The target was the outer-membrane lipoprotein carrier protein: MFVLKARHLMAAGLVSLAAWSAGAQAGAIEQLNAFVSNVTTARGEFVQRQVKGGANGSPLRVAGTSSGDFTFSRPGRFVWRYLKPYEQQLSADGQMLYIYDKDLSQVTERKLDASLGSSPAAILFGSNDLAKNFVLKEGGTKDGIDWVELTPKAKDTQFERVAIGFRAGELEGMELRDAFGNTTLLTFSHIQKNPQLPASAFRFVPPKGADVIKQ

The starting design was a 94-residue minibinder: SEELKRQMQDDFDDFQDLYEKIVDDVNKTGKGLDFANIAKEILEQFIREVNDTEEDDSLSPEEREEELEKALYRFRRRKFSFELLLLFVVMLPN

Modelled complex:
């Protein structure tokens, strides 16, 4: 099957530039710390791209694209809604994570530590003490985007590193590289910082009749 | 149809590759067995749904294709949910 190569290499290259002169600029770490300290609630939109390949000369390709919106309240409360290609919602109320698939009438439940530990989600939605769980390094600047690399301190995680990009203090993007050779690229837009949110914004009740799967 | 069967095989192979990497990680670290089991069940459920559809002699060819399309759709959604779980939920001990 035909795979379109050239258009997708640019997205995968963002974190590659993070290997430039580490520590030459202190801008991205400062921007991340300011974001985490000053933004308690937020809402916005995202586009997510899954990238595969690159092993042993294989070309990089976009294996999937999804999009939607999110709302969060630090620590540990968020609603992350995939709208395309499939409607799915992840809801965290500070104690439980729910993954809801409306078309399958299925809810998956599991307990979730509000700090989120060393997970990639902790960077956006966890406590504001990122240095507790991550080593932070400047990743350099590309096309006006300042990148910070976060490496988990925990050794037994299923991911290798995360990079977060800021443009003039605004959250622009995020890259996750997992231990299985997959790269996830997130692009953010229309970020509203510290909106007022109703008390019910993060409350999720499984719909009547849905299959509830406890993990 | 031949295009549907190709898509089913391609999607199955891609997810089986991920499953095998998770199993390799379990063998190296001793952790993540619950994720390996979830991925395995998703693969096995897809196989069962396809086999049940192919073995149902009461289906017309058109009905059979429709049921295979539904099986692929459910597989893709379950796969998507699993990949979200990996992305957002910490595989770390509490």
């Amino acid at each position: 099957m035909f795979v379109l190569k050239a258009r997708h290499l640019m997205a995968a290259g963002l974190v590659s530039l993070a290997a430039w002169s580490a520590g030459a600029q202190a801008g991205a770490i400062e921007q991340l710390n300011a974001f985490v300290s000053n933004v308690t609630t937020a809402r916005g939109e995202f586009v997510q791209r899954q990238v595969k390949g690159g092993a042993n000369g294989s070309p990089l390709r976009v294996a999937g694209t999804s999009s939607g919106d999110f709302t969060f309240s630090r620590p540990g409360r968020f609603v992350w809604r995939y709208l395309k290609p499939y409607e799915q919602q992840l809801s965290a109320d500070g104690q439980m994570l729910y993954i809801y698939d409306k078309d399958l009438s299925q809810v998956t439940e599991r307990k979730l530590d509000a700090s989120l530990g060393s997970s990639p989600a902790a960077i956006l939605f966890g406590s504001n003490d990122l240095a507790k769980n991550f080593v932070l390094k400047e990743g350099g600047t590309k096309d006006g985007i300042d990148w910070v690399e976060l490496t988990p301190k925990a050794k037994d995680t299923q991911f290798e590193r995360v990079a977060i990009g800021f443009r003039a203090g605004e959250l622009e993007g995020m890259e996750l590289r997992d231990a299985f050779g997959n790269t996830t690229l997130l692009t953010f837009s229309h970020i509203q910082k510290n909106p007022q949110l109703p008390a019910s914004a993060f409350r999720f009740v499984p719909p009547k009749g849905a299959d509830v799967i406890k993990q | 149809s031949e295009e549907l069967k190709r898509q089913m095989q391609d999607d199955f192979d891609d997810f089986q590759d991920l499953y095998e990497k998770i199993v390799d990680d379990v063998n190296k670290t001793g952790k993540g067995l619950d994720f390996a089991n979830i991925a395995k069940e998703i693969l096995e459920q897809f196989i069962r749904e396809v086999n049940d559809t192919e073995e149902d002699d009461s289906l017309s060819p058109e009905e059979r294709e429709e049921e295979l399309e539904k099986a692929l759709y459910r597989f893709r959604r379950r796969k998507f949910s699993f990949e979200l779980l990996l992305l957002f939920v910490v595989m770390l001990p509490n």

Everything said here about structures and binding comes from computation, with nothing measured. The site was largely a surface of target strands, carrying Trp80, Tyr82, Tyr86 and Leu90 among polar neighbors. The binder laid its third helix across them and followed it with a short tail, while its first helix met the target loops bearing Gln158 and Phe180. Each design changed binder residues in the baseline, the best design up to that point.

## Design 1: Positions 80 and 91

Phe80 to Tyr came with Met91 to Asn. Phe80, in the third helix, had rested against target Ser66, Tyr82, Tyr86 and Gln88, and Met91, in the tail, against Gln158. The pair was predicted to be neutral and was not kept. Tyr80 retained only Gln88, and Asn91 just grazed Gln158, so the lost packing was apparently dispensable.

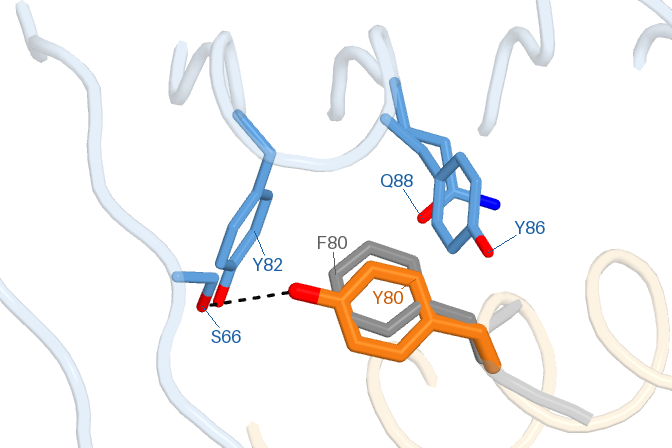
Phe80 to Tyr, with the old side chain gray, the new one orange, and target Ser66, Tyr82, Tyr86 and Gln88 blue. Dashes in these pictures mark polar contacts in a single prediction; the text follows the consensus of the predictions, so the two can differ.

## Design 2: Positions 89 and 92

In the tail, Val89 to Glu accompanied Leu92 to Gln. The valine had touched target Leu97, and the leucine Ser118, Ala154, Asp156 and Thr157. The calculation showed no preference, and the baseline stood. Glu89 formed a salt bridge with target Arg110, but Gln92 made little contact, and the binder shifted, losing contacts with target Gln158. Gains and losses may have canceled.

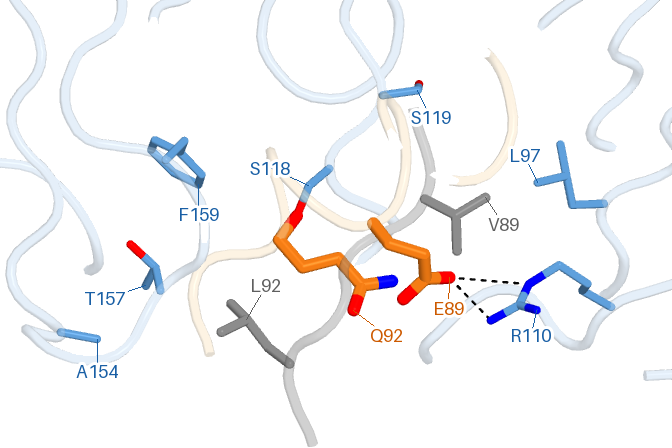
Val89 to Glu and Leu92 to Gln, with target Leu97, Arg110, Ser118 and Thr157.

## Design 3: Position 85

Leu85 to Thr altered a third-helix residue lying against target Ile99 and Arg110. Predicted to be neutral, it was set aside. Thr85 still reached Ile99, which perhaps sufficed, although the binder moved and lost hydrogen bonds to target Gln88 and Gln158.

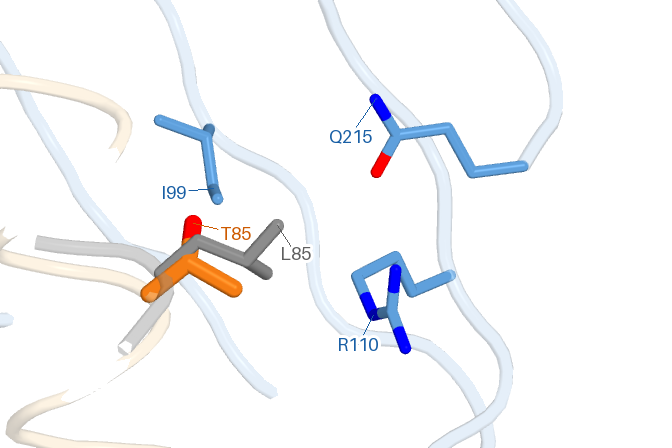
Leu85 to Thr, with target Ile99, Arg110 and Gln215.

## Design 4: Position 87

Leu87 to Ser replaced a side chain on the same helix that had packed against target Leu176 and Thr184. It was disfavored by the calculation and dropped. The binder could no longer be placed reliably. Serine was plausibly too short to reach this patch.

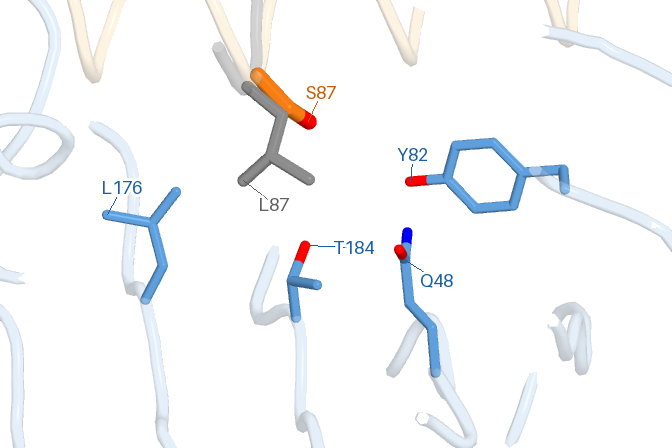
Leu87 to Ser, with target Gln48, Tyr82, Leu176 and Thr184.

## Design 5: Positions 6 and 88

Arg6 to Tyr was paired with Phe88 to Arg. Arg6, in the first helix, had no consistent partner, whereas Phe88, ending the third, sat against target Trp80, Leu90 and Phe125. The prediction was neutral, leaving the baseline in place. Tyr6 also found no partner. Arg88 lay along target Leu90 and Ile99, close to the like charge of Arg110. The binder shifted, loosening its hold on target Phe180 but gaining contacts with Asp101, Phe159 and Leu176. Arginine's long hydrocarbon stem may have partly replaced the ring.

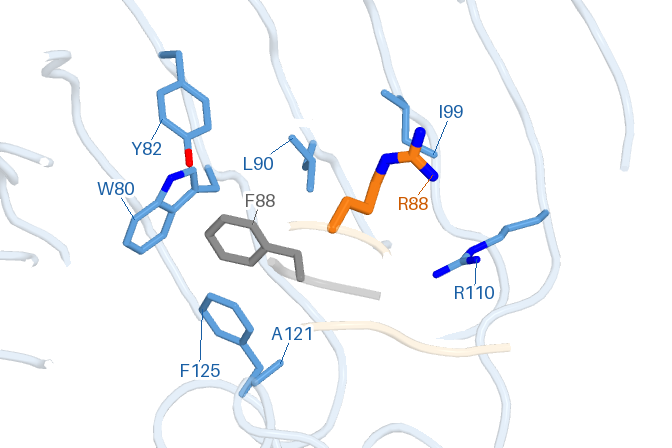
Phe88 to Arg, with target Trp80, Leu90, Ile99, Arg110 and Phe125.

## Design 6: Positions 25 and 84

Asp25 to Pro came with Leu84 to Phe. Asp25, in the first helix, had hydrogen-bonded to target Gln158, and Leu84, in the third, had touched Tyr82 and Leu90. The combination was predicted to be deleterious and was discarded. No dependable arrangement of the complex emerged. Proline could have disrupted its helix, or phenylalanine crowded the site, but the two effects were not separated.

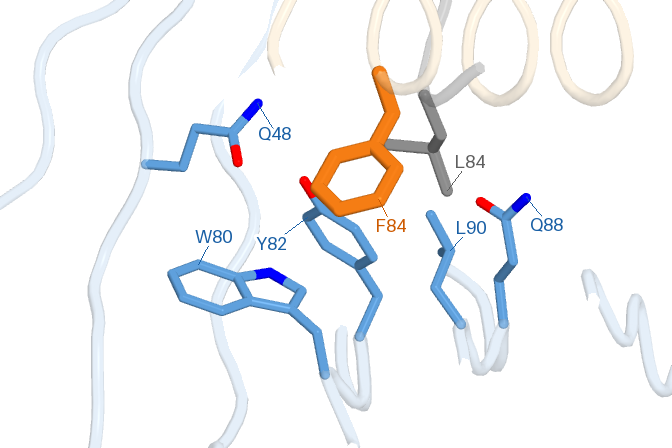
Leu84 to Phe, with target Gln48, Tyr82, Gln88 and Leu90.

## Design 7: Positions 35 and 88

Phe35 to Gln joined Phe88 to Asn. Phe35, in the second helix, had only brushed target Arg110, while Phe88 covered Trp80, Leu90 and Phe125. The calculation disfavored the pair, so neither was kept. The binder's placement became uncertain. Short, polar asparagine probably could not cover that hydrophobic surface as phenylalanine or even arginine could, though losing Phe35 may also have mattered.

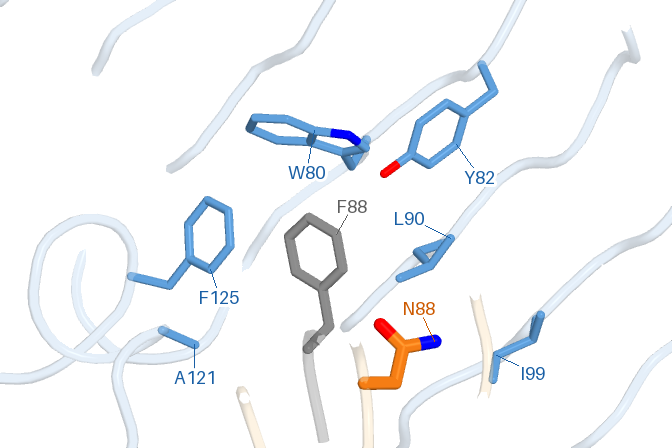
Phe88 to Asn, with target Trp80, Leu90 and Phe125.

## Design 8: Position 92

Leu92 to Lys changed the tail residue that lay against target Ser118, Ala154, Asp156 and Thr157. It was strongly favored by the calculation and became the baseline. Lys92 formed a salt bridge with target Asp113. Elsewhere, binder Thr29 met target Asp156, and new hydrogen bonds joined binder Lys31 to the target's Lys155 backbone and the binder's Val89 backbone to target Gln158. Binder Asp25 lost its hydrogen bond and Lys31 its salt bridge. The positive charge, which the earlier glutamine lacked, likely helped reposition the tail.

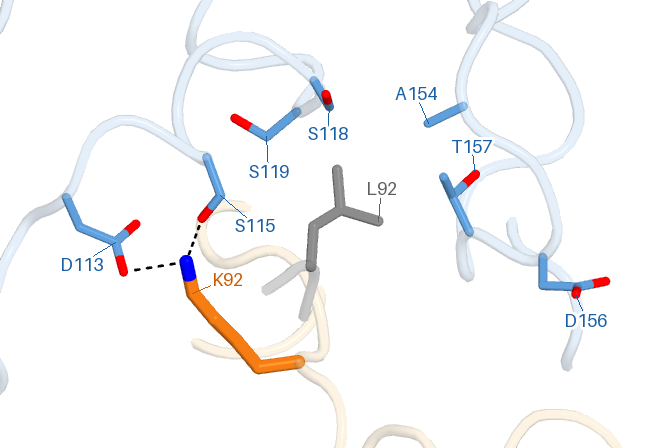
Leu92 to Lys, with target Asp113, Ser118, Ala154, Asp156 and Thr157.

## Design 9: Positions 25 and 84

Asp25 to Phe was combined with Leu84 to Asn. Asp25 now rested on target Phe180, and Leu84 on Tyr82 and Leu90. This pair was predicted to be beneficial, and both were carried forward. Phe25 spread across target Asp156, Thr157, Gln158, Ala179 and Phe180, while Asn84 hydrogen-bonded to Gln48, Tyr82 and Gln88. Binder Glu83 also gained a salt bridge with target Lys52. A ring spanning two loops and an amide satisfying polar neighbors were both plausible reasons, and neither could be credited alone.

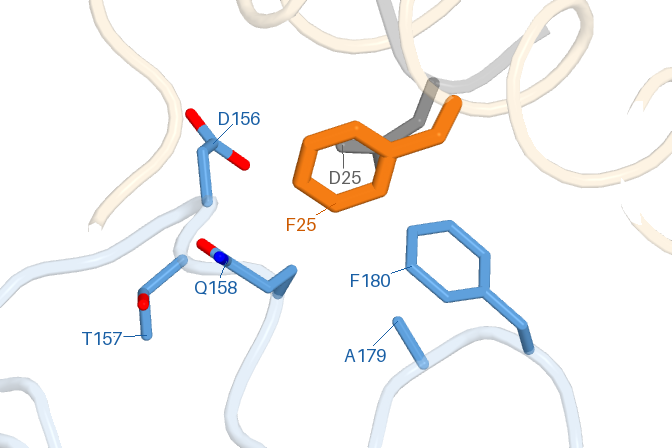
Asp25 to Phe, with target Asp156, Thr157, Gln158, Ala179 and Phe180.

## Design 10: Position 73

Tyr73 to Arg replaced a third-helix ring that touched target Tyr86 and hydrogen-bonded to Asp103. The calculation was indifferent, and tyrosine stayed. Arg73 scarcely reached Tyr86, and binder Glu83 lost its salt bridge, suggesting that these contacts were not decisive.

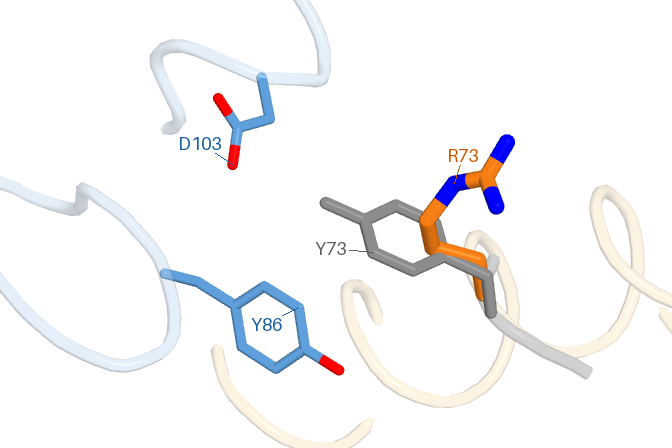
Tyr73 to Arg, with target Tyr86 and Asp103.

## Design 11: Position 90

Val90 to Pro altered a tail residue that touched target Gly117 and Ser119 and shared a backbone hydrogen bond with Ser115. It was predicted to be neutral and was not adopted. Proline, which has no backbone NH, lost that bond but nestled against target Ser115, Leu116, Ser119 and Phe159, perhaps an even trade.

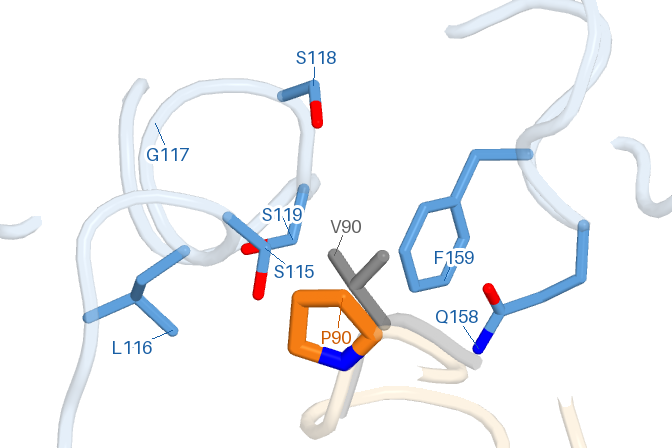
Val90 to Pro, with target Ser115, Leu116, Gly117, Ser119 and Phe159.

## Design 12: Position 87

Leu87 to Asn replaced a leucine now touching target Thr184. With a neutral prediction, the baseline held. Asn87 contacted target Leu176 and Thr184 and hydrogen-bonded to the latter. Its greater reach might explain why it was tolerated where serine was not, although the baseline also differed.

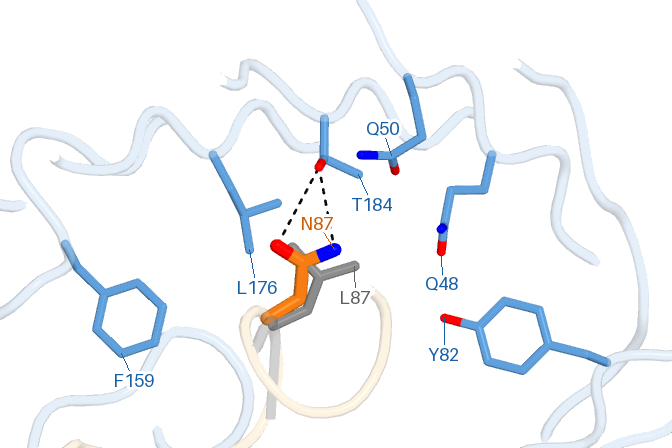
Leu87 to Asn, with target Phe159, Leu176 and Thr184.

## Design 13: Positions 77 and 90

Arg77 to Val accompanied Val90 to Ser. Arg77, in the third helix, had formed salt bridges with target Asp101 and Asp103, touched Tyr86 and Leu104, and hydrogen-bonded to the Glu87 backbone. Val90 had contacted target Ser115, Gly117 and Ser119. The calculation favored the pair, making this the baseline. Val77 kept contact with Tyr86, Asp103 and Leu104, and Ser90 hydrogen-bonded to the Ser119 backbone. Binder Tyr73 and Arg74 gained packing against target Asp103 and Leu104, respectively. The helix may have settled better around a compact residue despite the lost salt bridges, or the benefit may have come from serine.

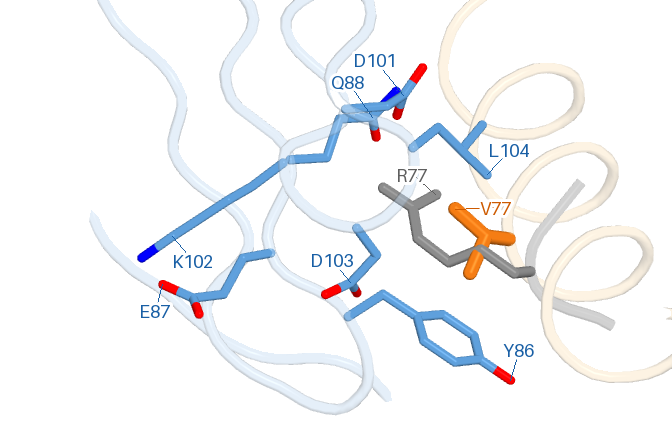
Arg77 to Val, with target Tyr86, Glu87, Asp101, Asp103 and Leu104.

## Design 14: Positions 18 and 74

Leu18 to Ala, in the first helix, came with Arg74 to Lys, in the third. The old residues had touched target Phe180 and Leu104, respectively. Neither favored nor disfavored by the calculation, the pair was left behind. Lys74 preserved its contact and Ala18 did not, but neighboring binder residues probably covered Phe180 well enough.

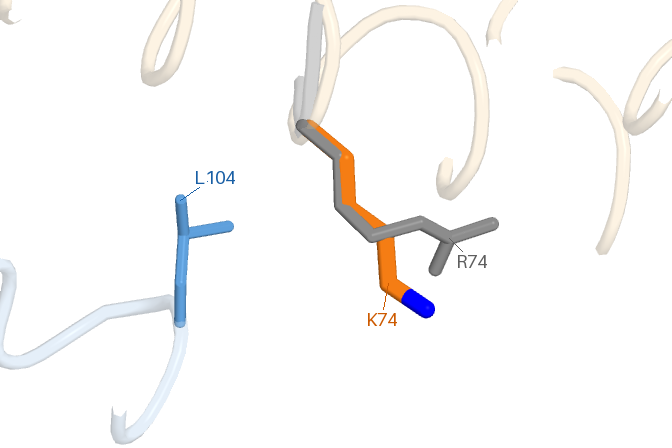
Arg74 to Lys, with target Leu104.

## Design 15: Positions 25 and 85

Phe25 to Leu was paired with Leu85 to Met. Phe25 had spanned the target loops around Gln158 and Phe180, and Leu85 had met target Ile99 and Arg110. The changes were predicted to be neutral and were not retained. Leu25 still touched Gln158 and Phe180, and Met85 kept Ile99, so the packing that mattered seemed to survive.

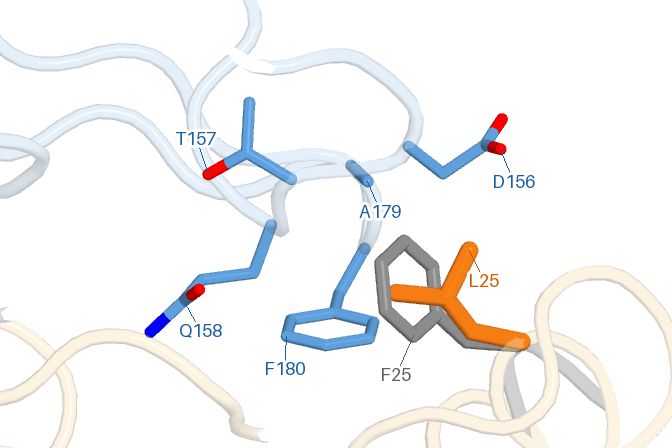
Phe25 to Leu, with target Asp156, Thr157, Gln158, Ala179 and Phe180.

## The overall picture

Design 13 was the best, and the calculation strongly favored it over the start. It carried Asp25 to Phe, Arg77 to Val, Leu84 to Asn, Val90 to Ser and Leu92 to Lys.

Its sequence was: SEELKRQMQDDFDDFQDLYEKIVDFVNKTGKGLDFANIAKEILEQFIREVNDTEEDDSLSPEEREEELEKALYRFRVRKFSFENLLLFVSMKPN

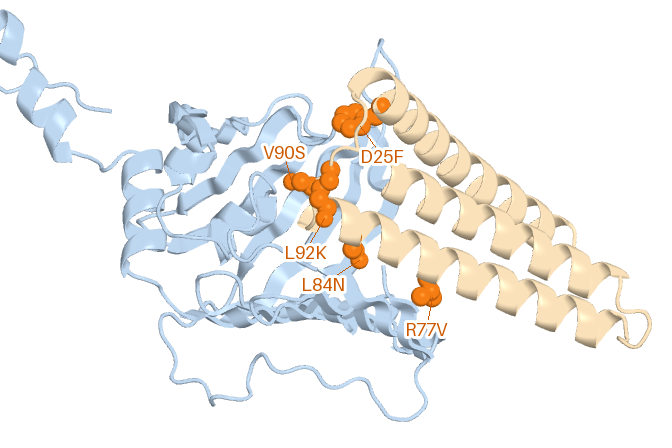
The final complex, with the target pale blue, the binder pale orange, and side chains differing from the start as orange spheres.

Along the binder's third helix, the predictions favored mixed chemistry: a large side chain at 88 for the hydrophobic patch around target Leu90, and enough length at 87 to reach target Thr184. Within paired changes, they favored asparagine at 84 among polar partners, a hydrophobic residue at 25 against target Gln158 and Phe180, compact valine at 77 and serine at 90. Lysine at 92 gave the largest predicted gain, although its salt bridge was not among the final model's contacts.

Binder positions 18, 73, 74, 80 and 85 tolerated the alternatives tried. The predictions argued against serine at 87 and, less certainly because each came with another change, against proline at 25, phenylalanine at 84, glutamine at 35 and asparagine at 88.